User: The target is an SseB protein N-terminal domain-containing protein from Eubacteriales.

Its sequence is: MFKDLFKKKEVVDNNINFDVLVEKVKKMPFKEGQNFLWKETFSLDKWNFITKPVMDINDPRPFIGEVEGKGWMYVFTDGPHARKFGEAQRLVNADGSINTIAMEPAKAVEWLCKWEESGVYGIMFNAGEFCWFAPIANLKPIMEYLNGGNA

The starting minibinder, 85 residues long, is: SIEPRTIFIVMVLIGGKMTPIPVDISLDQMEEVLEDMAKKGVVTEEDLALLRRMKSGELLTEAERRRLYAAMRRALERAAQEYYQ

Backbone model:
Amino acid sequence: MFKDLFKKKEVVDNNINFDVLVEKVKKMPFKEGQNFLWKETFSLDKWNFITKPVMDINDPRPFIGEVEGKGWMYVFTDGPHARKFGEAQRLVNADGSINTIAMEPAKAVEWLCKWEESGVYGIMFNAGEFCWFAPIANLKPIMEYLNGGNA
Amino acid sequence: SIEPRTIFIVMVLIGGKMTPIPVDISLDQMEEVLEDMAKKGVVTEEDLALLRRMKSGELLTEAERRRLYAAMRRALERAAQEYYQ
Repeated sequence: MFKDLFKKKEVVDNNINFDVLVEKVKKMPFKEGQNFLWKETFSLDKWNFITKPVMDINDPRPFIGEVEGKGWMYVFTDGPHARKFGEAQRLVNADGSINTIAMEPAKAVEWLCKWEESGVYGIMFNAGEFCWFAPIANLKPIMEYLNGGNA
Repeated sequence: SIEPRTIFIVMVLIGGKMTPIPVDISLDQMEEVLEDMAKKGVVTEEDLALLRRMKSGELLTEAERRRLYAAMRRALERAAQEYYQ
């Protein structure tokens, strides 16, 4: 049966709750908070990219926004955060649903590097709420820093 | 691997109150739901065929997408109602 689709949020909280994490981060020195956020971000099972309403399995079309002349891709820690952004930005199917693609962080970084070659500058996590962001070019250095240190 | 997903909000009657339930679902999971719901007459075999065409990489028309997403919503609403009863 499809019971795992309808689990209560407490049952679904077996992953780290980034809203709780963010409240802790707000009380930290900036550098410590950023290291903590990115460490937990790279520890996610999947990164969730919001896409345009047309589903193209062979060529997924991420939503790319422009901020101050630069292209940004919007990424989310989970479906609920992606949904809030998609509703606010009207990135909805006719029935009001939101399309995303999910991929492991390492795969996401590889995919994002290809988008950087096409001119996309950066990513924003959980835009519309407490947001953290980086240039795509910084993602591999961040990942290497986190893997090489005990932050 | 890349995993296409859709996030729905379905309305379910829980304890006499219409409650919005978020559902984050992959295309593979949705196919299972539509297969079950086609057997129950909640959706049609034509609806299921649309999903399978989309999963195979076909770009559906706007009318076909509207039909498919309406059917997927209907199936999820029934499945959620069954779960919460």

What site does it cover?

Reply: The binder's first strand pairs with the target strand running from I98 to A102. Around it lie the target's V54 to I57 loop, its polar N93 to S97 loop, its helix carrying P80 and R83, and its hydrophobic F2, L5 and F6. All structures and outcomes here are computed, with nothing measured in a lab. Each round alters the template, meaning the best design so far.

User: What does R5Q+A79S do?

Reply: It is predicted to be very damaging. In the template, strand residue R5 pairs its backbone with target T100, and A79 in the third helix touches target F6. The variant cannot be placed reliably, so contacts cannot show which change is responsible.

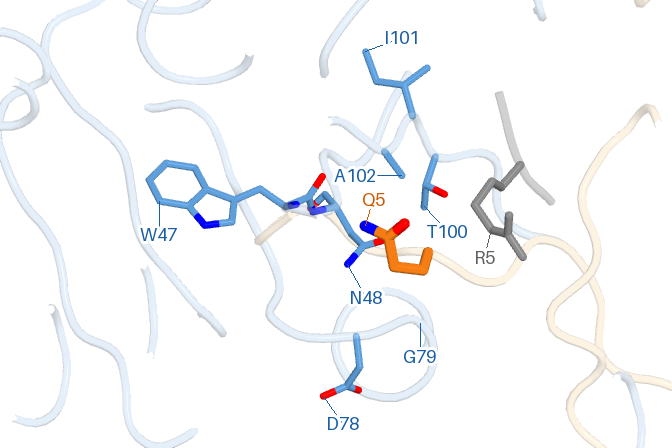
R5Q overlaid on the template's pose near target T100 and A102, with the old side chain gray, the new one orange and target residues blue. These views use one predicted model apiece and draw its polar contacts as dashes; the text follows the consensus of the predictions, so the two can differ.

User: And M54E?

Reply: This is a far poorer predicted binder, with no dependable placement. M54, in the binder's second helix, rests against target M55. Putting a charge against that hydrophobic side chain is probably costly.

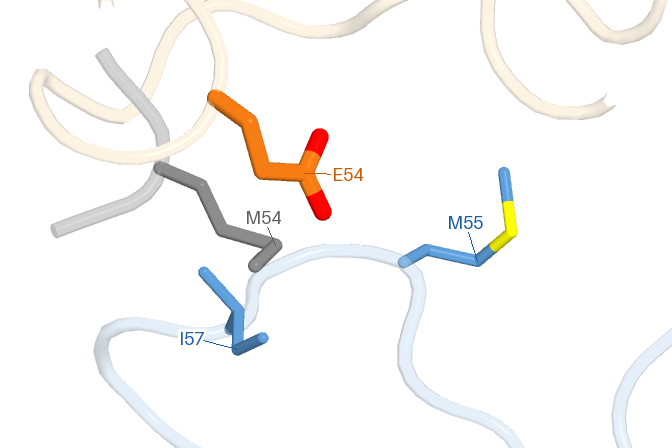
M54E beside target M55 and I57.

User: What about I2S+A80R?

Reply: The pair is predicted to be very harmful. Near the binder's N terminus, I2 covers target I101 and M103, while third-helix A80 meets target F6. Both changes make hydrophobic contact points polar, a plausible cause, though the variant's position is uncertain.

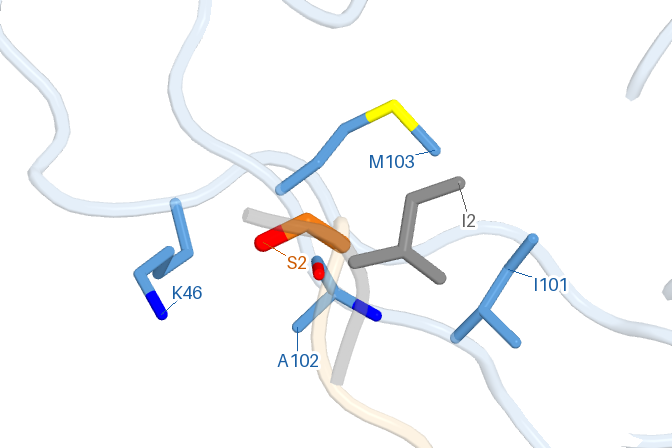
I2S superimposed on the template's pose, near target I101 and M103.

User: How does V23W+A80M fare?

Reply: It is predicted to be strongly damaging. Binder V23, on the second strand, and A80 both border target F6. Enlarging them together may crowd that ring, but no trustworthy arrangement emerges to confirm this.

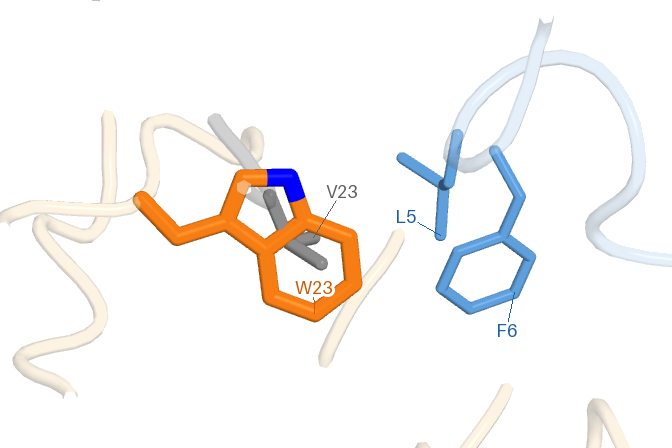
V23W laid over the template's pose, beside target L5 and F6.

User: And E3P+F8L?

Reply: That gives a much poorer predicted binder, without a reliable docking position. On the first strand, E3 makes a salt bridge to target K46 and a backbone hydrogen bond to A102, while F8 touches target S97. Proline lacks an amide hydrogen and may disrupt strand pairing, although F8L could contribute.

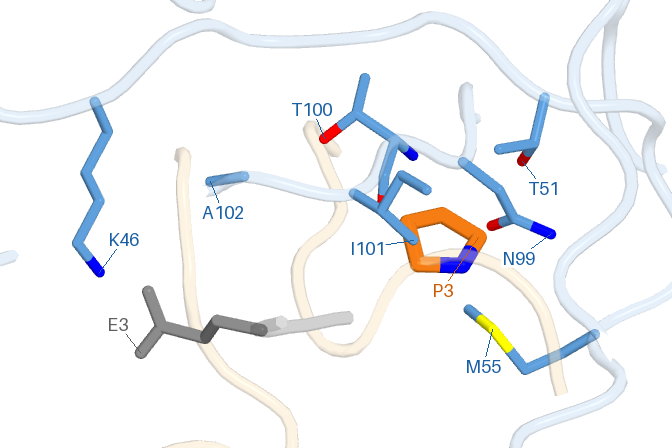
E3P overlaid on the template's pose, near target K46 and A102.

User: What comes of R5H+Y69Q?

Reply: It is predicted to be harmful. H5 keeps the backbone bond to target T100. Third-helix Y69 touches target N93 and hydrogen-bonds to N99, whereas glutamine bonds to target D95 and S97 instead. Binder R66 also loses target A94. These shifts do not single out a cause.

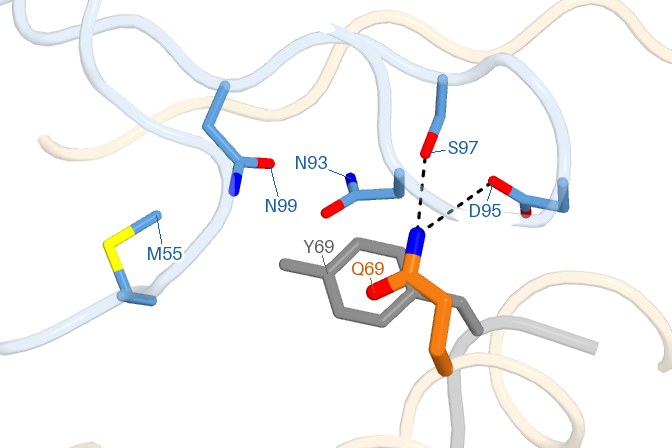
Y69Q among target N93, D95, S97 and N99.

User: And I7M+Y69R?

Reply: Together they are predicted to be very damaging. On the first strand, M7 retains isoleucine's contacts with target G79, R83 and I98. R69 gains a salt bridge to target D95 but drops the bond to N99. Binder R73 stops packing against target D95, and binder P4 loses target M55, so the new charge pair may come at its neighbors' expense.

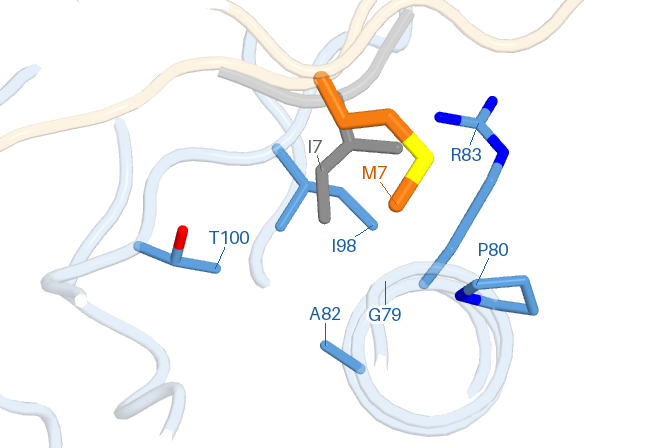
I7M beside target G79, R83 and I98.

User: What does P22M do?

Reply: It is predicted to be advantageous and enters the template. The second-strand proline makes no lasting target contact, whereas methionine reaches target P80 and R83. Its long, flexible side chain probably suits the proline ring and the arginine's hydrocarbon stem. The backbone of binder I7 also gains a hydrogen bond to target R83.

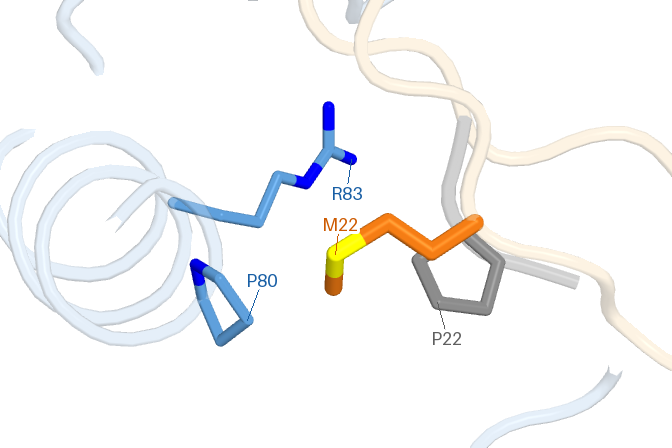
P22M next to target P80 and R83.

User: How about E3Y+T6K?

Reply: This is a far poorer predicted binder. Y3 trades the salt bridge with target K46 for packing and a hydrogen bond to target E104. First-strand K6 keeps threonine's bond to target N99 and adds D95 and S97. However, binder Y69 loses target N93 and N99, and P4 loses target M55. Lysine may be displacing Y69 from the polar loop.

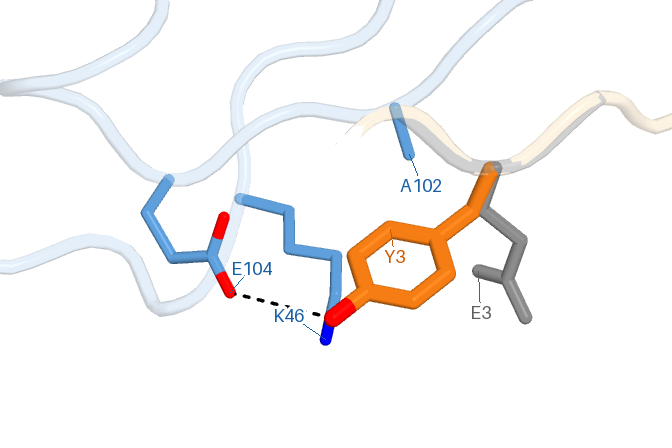
E3Y with target K46, A102 and E104.

User: And S1Y+R65W?

Reply: The combination is predicted to be very harmful. Binder position 1 only grazes the target either way. Third-helix R65 touches target V54, and tryptophan extends to M55, while binder P4 and M54 both lose that methionine. The bulky ring may intrude on existing packing.

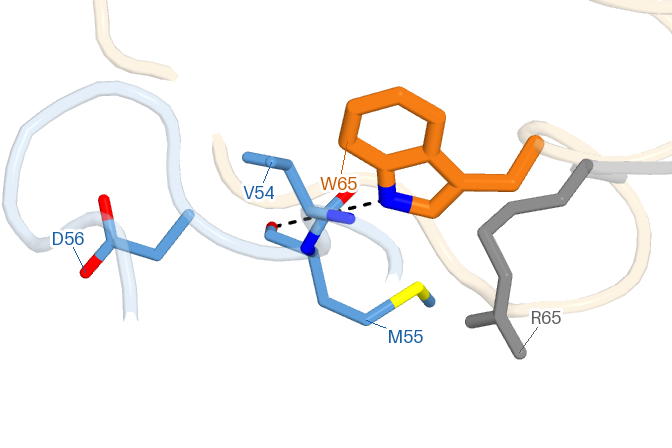
R65W beside target V54, M55 and D56.

User: What happens with P4F+E32A?

Reply: It is a better predicted binder, and both changes carry forward. First-strand P4 touches target M55 and I57; phenylalanine keeps both and adds target P60 and I101, apparently filling a hydrophobic pocket. In the first helix, A32 has less contact with target F2 than glutamate does. F4 is the likelier contributor, though neither change is tested alone.

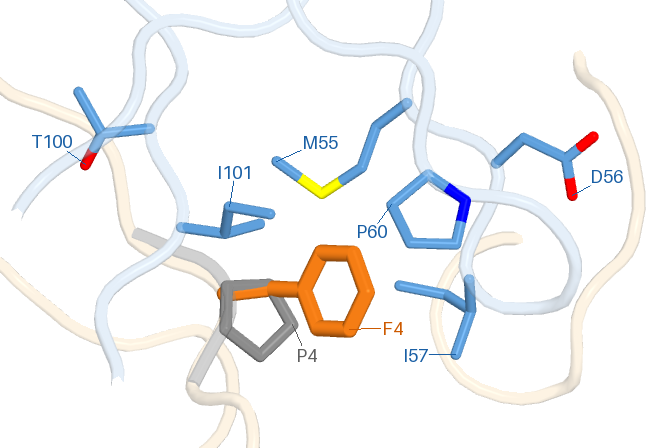
P4F among target M55, I57, P60 and I101.

User: And V23L+Y69N?

Reply: The pair is predicted to be tolerated, with no real gain, so the template stands. L23 maintains valine's contact with target F6. N69 loses the hydrogen bond to target N99 and only brushes the polar loop, suggesting that tyrosine's contacts are dispensable here.

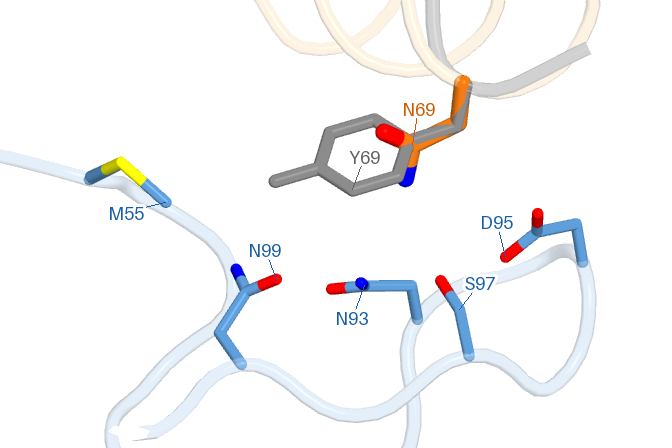
Y69N near target N93, D95, S97 and N99.

User: What about E3N+M54F?

Reply: It is predicted to be severely damaging. N3 keeps the backbone bond to target A102 but loses the K46 salt bridge. Binder residue 54 shifts from target M55 to V54, and binder F4 and L27 lose M55 too. Disturbed packing around that methionine is a plausible explanation.

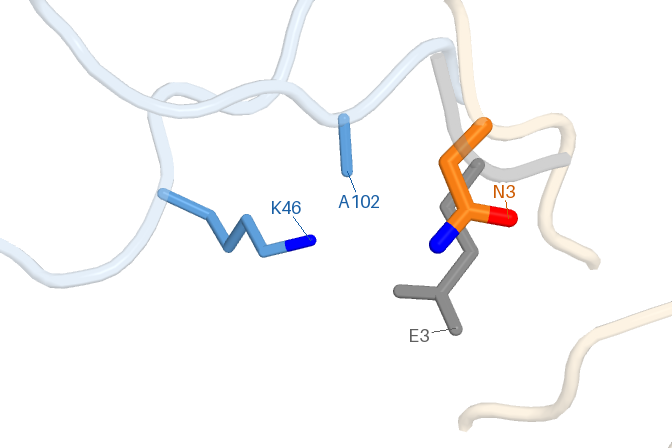
E3N beside target K46 and A102.

User: How does T6I+I9T fare?

Reply: This round is predicted to be helpful and becomes the template. I6 exchanges a hydrogen bond to target N99 for packing against target M55. Further along the strand, T9 replaces packing against target R83 with a hydrogen bond to it. Each side chain seems suited to its partner, but their contributions cannot be separated.

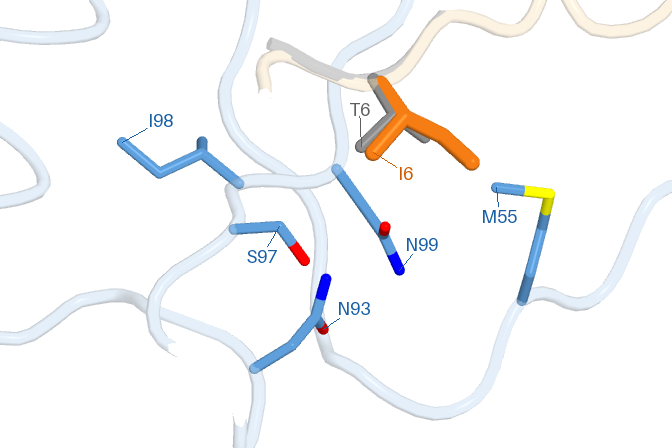
T6I near target M55 and N99.

User: And E3L+R5F?

Reply: These are predicted to be harmless but bring no advance, so neither is kept. L3 gives up the salt bridge to target K46, and F5 adds contact with target A102. Both backbone bonds survive, suggesting that strand pairing matters more here than charge.

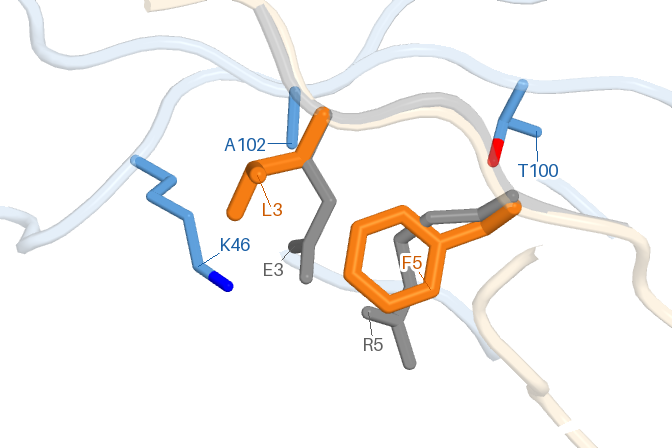
E3L+R5F with target K46, T100 and A102.

User: What about I21Q?

Reply: It is predicted to be tolerated, making little difference, and the template is unchanged. On the binder's second strand, I21 only skims target F6, and glutamine makes no consistent contact with the target. A position this peripheral probably has little to lose by turning polar.

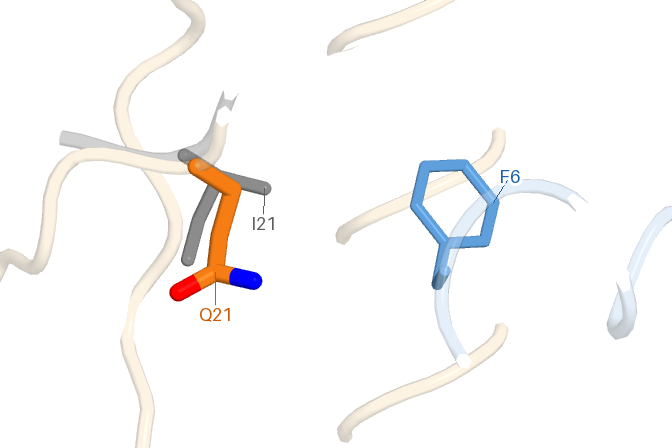
I21Q near target F6.

User: What does E3L+F4M do?

Reply: It makes a much poorer predicted binder. L3 again keeps its backbone bond without the salt bridge. M4 retains target M55 but loses I57, P60 and I101, while binder I6 and L27 lose target M55. Since E3L is tolerated alongside R5F, removing the ring at position 4 is the likelier cause.

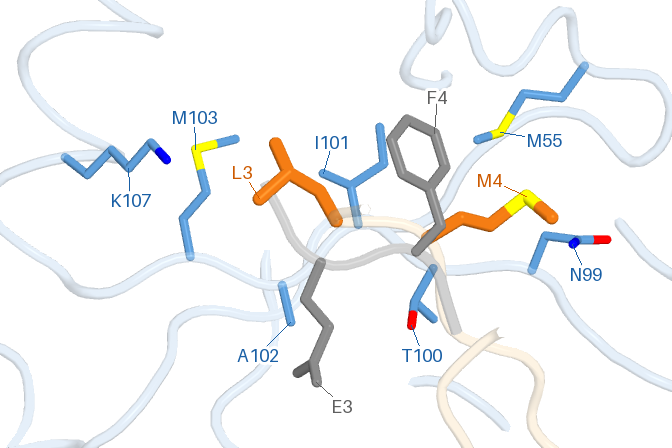
E3L+F4M near target M55, I101 and A102.

User: And A79F?

Reply: It is predicted to be tolerated, about level with the template, which stays. Binder A79 touches only target F6; phenylalanine adds target M1 and F2, while binder D36 loses F2. Extra contact at this end brings no evident benefit.

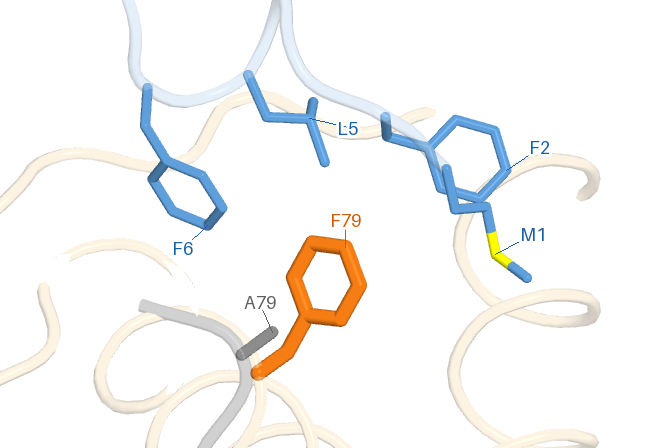
A79F beside target M1, F2, L5 and F6.

User: Which design comes out best overall?

Reply: The one carrying P4F+T6I+I9T+P22M+E32A. It is a far better predicted binder than the starting design, with a confidently modelled interface.

Its sequence is: SIEFRIIFTVMVLIGGKMTPIMVDISLDQMEAVLEDMAKKGVVTEEDLALLRRMKSGELLTEAERRRLYAAMRRALERAAQEYYQ

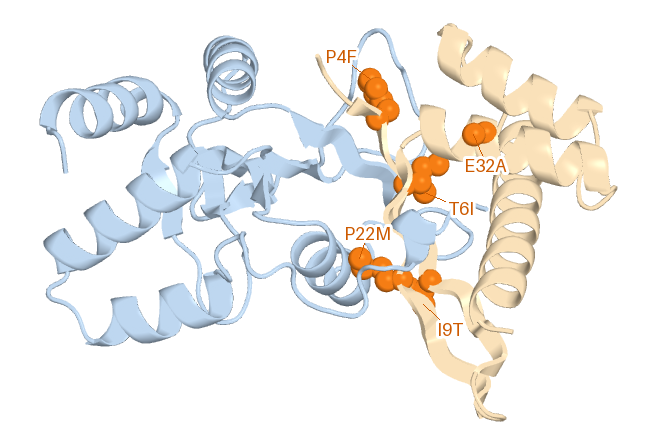
The whole final complex, with the target pale blue, the binder pale orange and the side chains that differ from the start as orange spheres.

User: What does this target want from a binder?

Reply: The predictions favor a strand whose backbone at positions 3, 5 and 7 pairs with target A102, T100 and I98. They also favor close hydrophobic packing around target M55, supplied by binder F4, I6, L27 and M54, with the aromatic ring at position 4 reaching target I57, P60 and I101. Binder I2 covers target I101 and M103. Against the target helix, methionine at 22 suits P80 and R83, and threonine at 9 offers R83 a hydrogen bond. Binder V23, A79, A80, Y83 and Y84 surround target F6.

The predictions disfavor glutamate at binder position 54. Judging from paired changes, where blame is less certain, they also argue against methionine at 4, proline at 3, serine at 2, lysine at 6, long side chains at 80, and bulky rings at 54 or 65 that appear to push neighbors off target M55.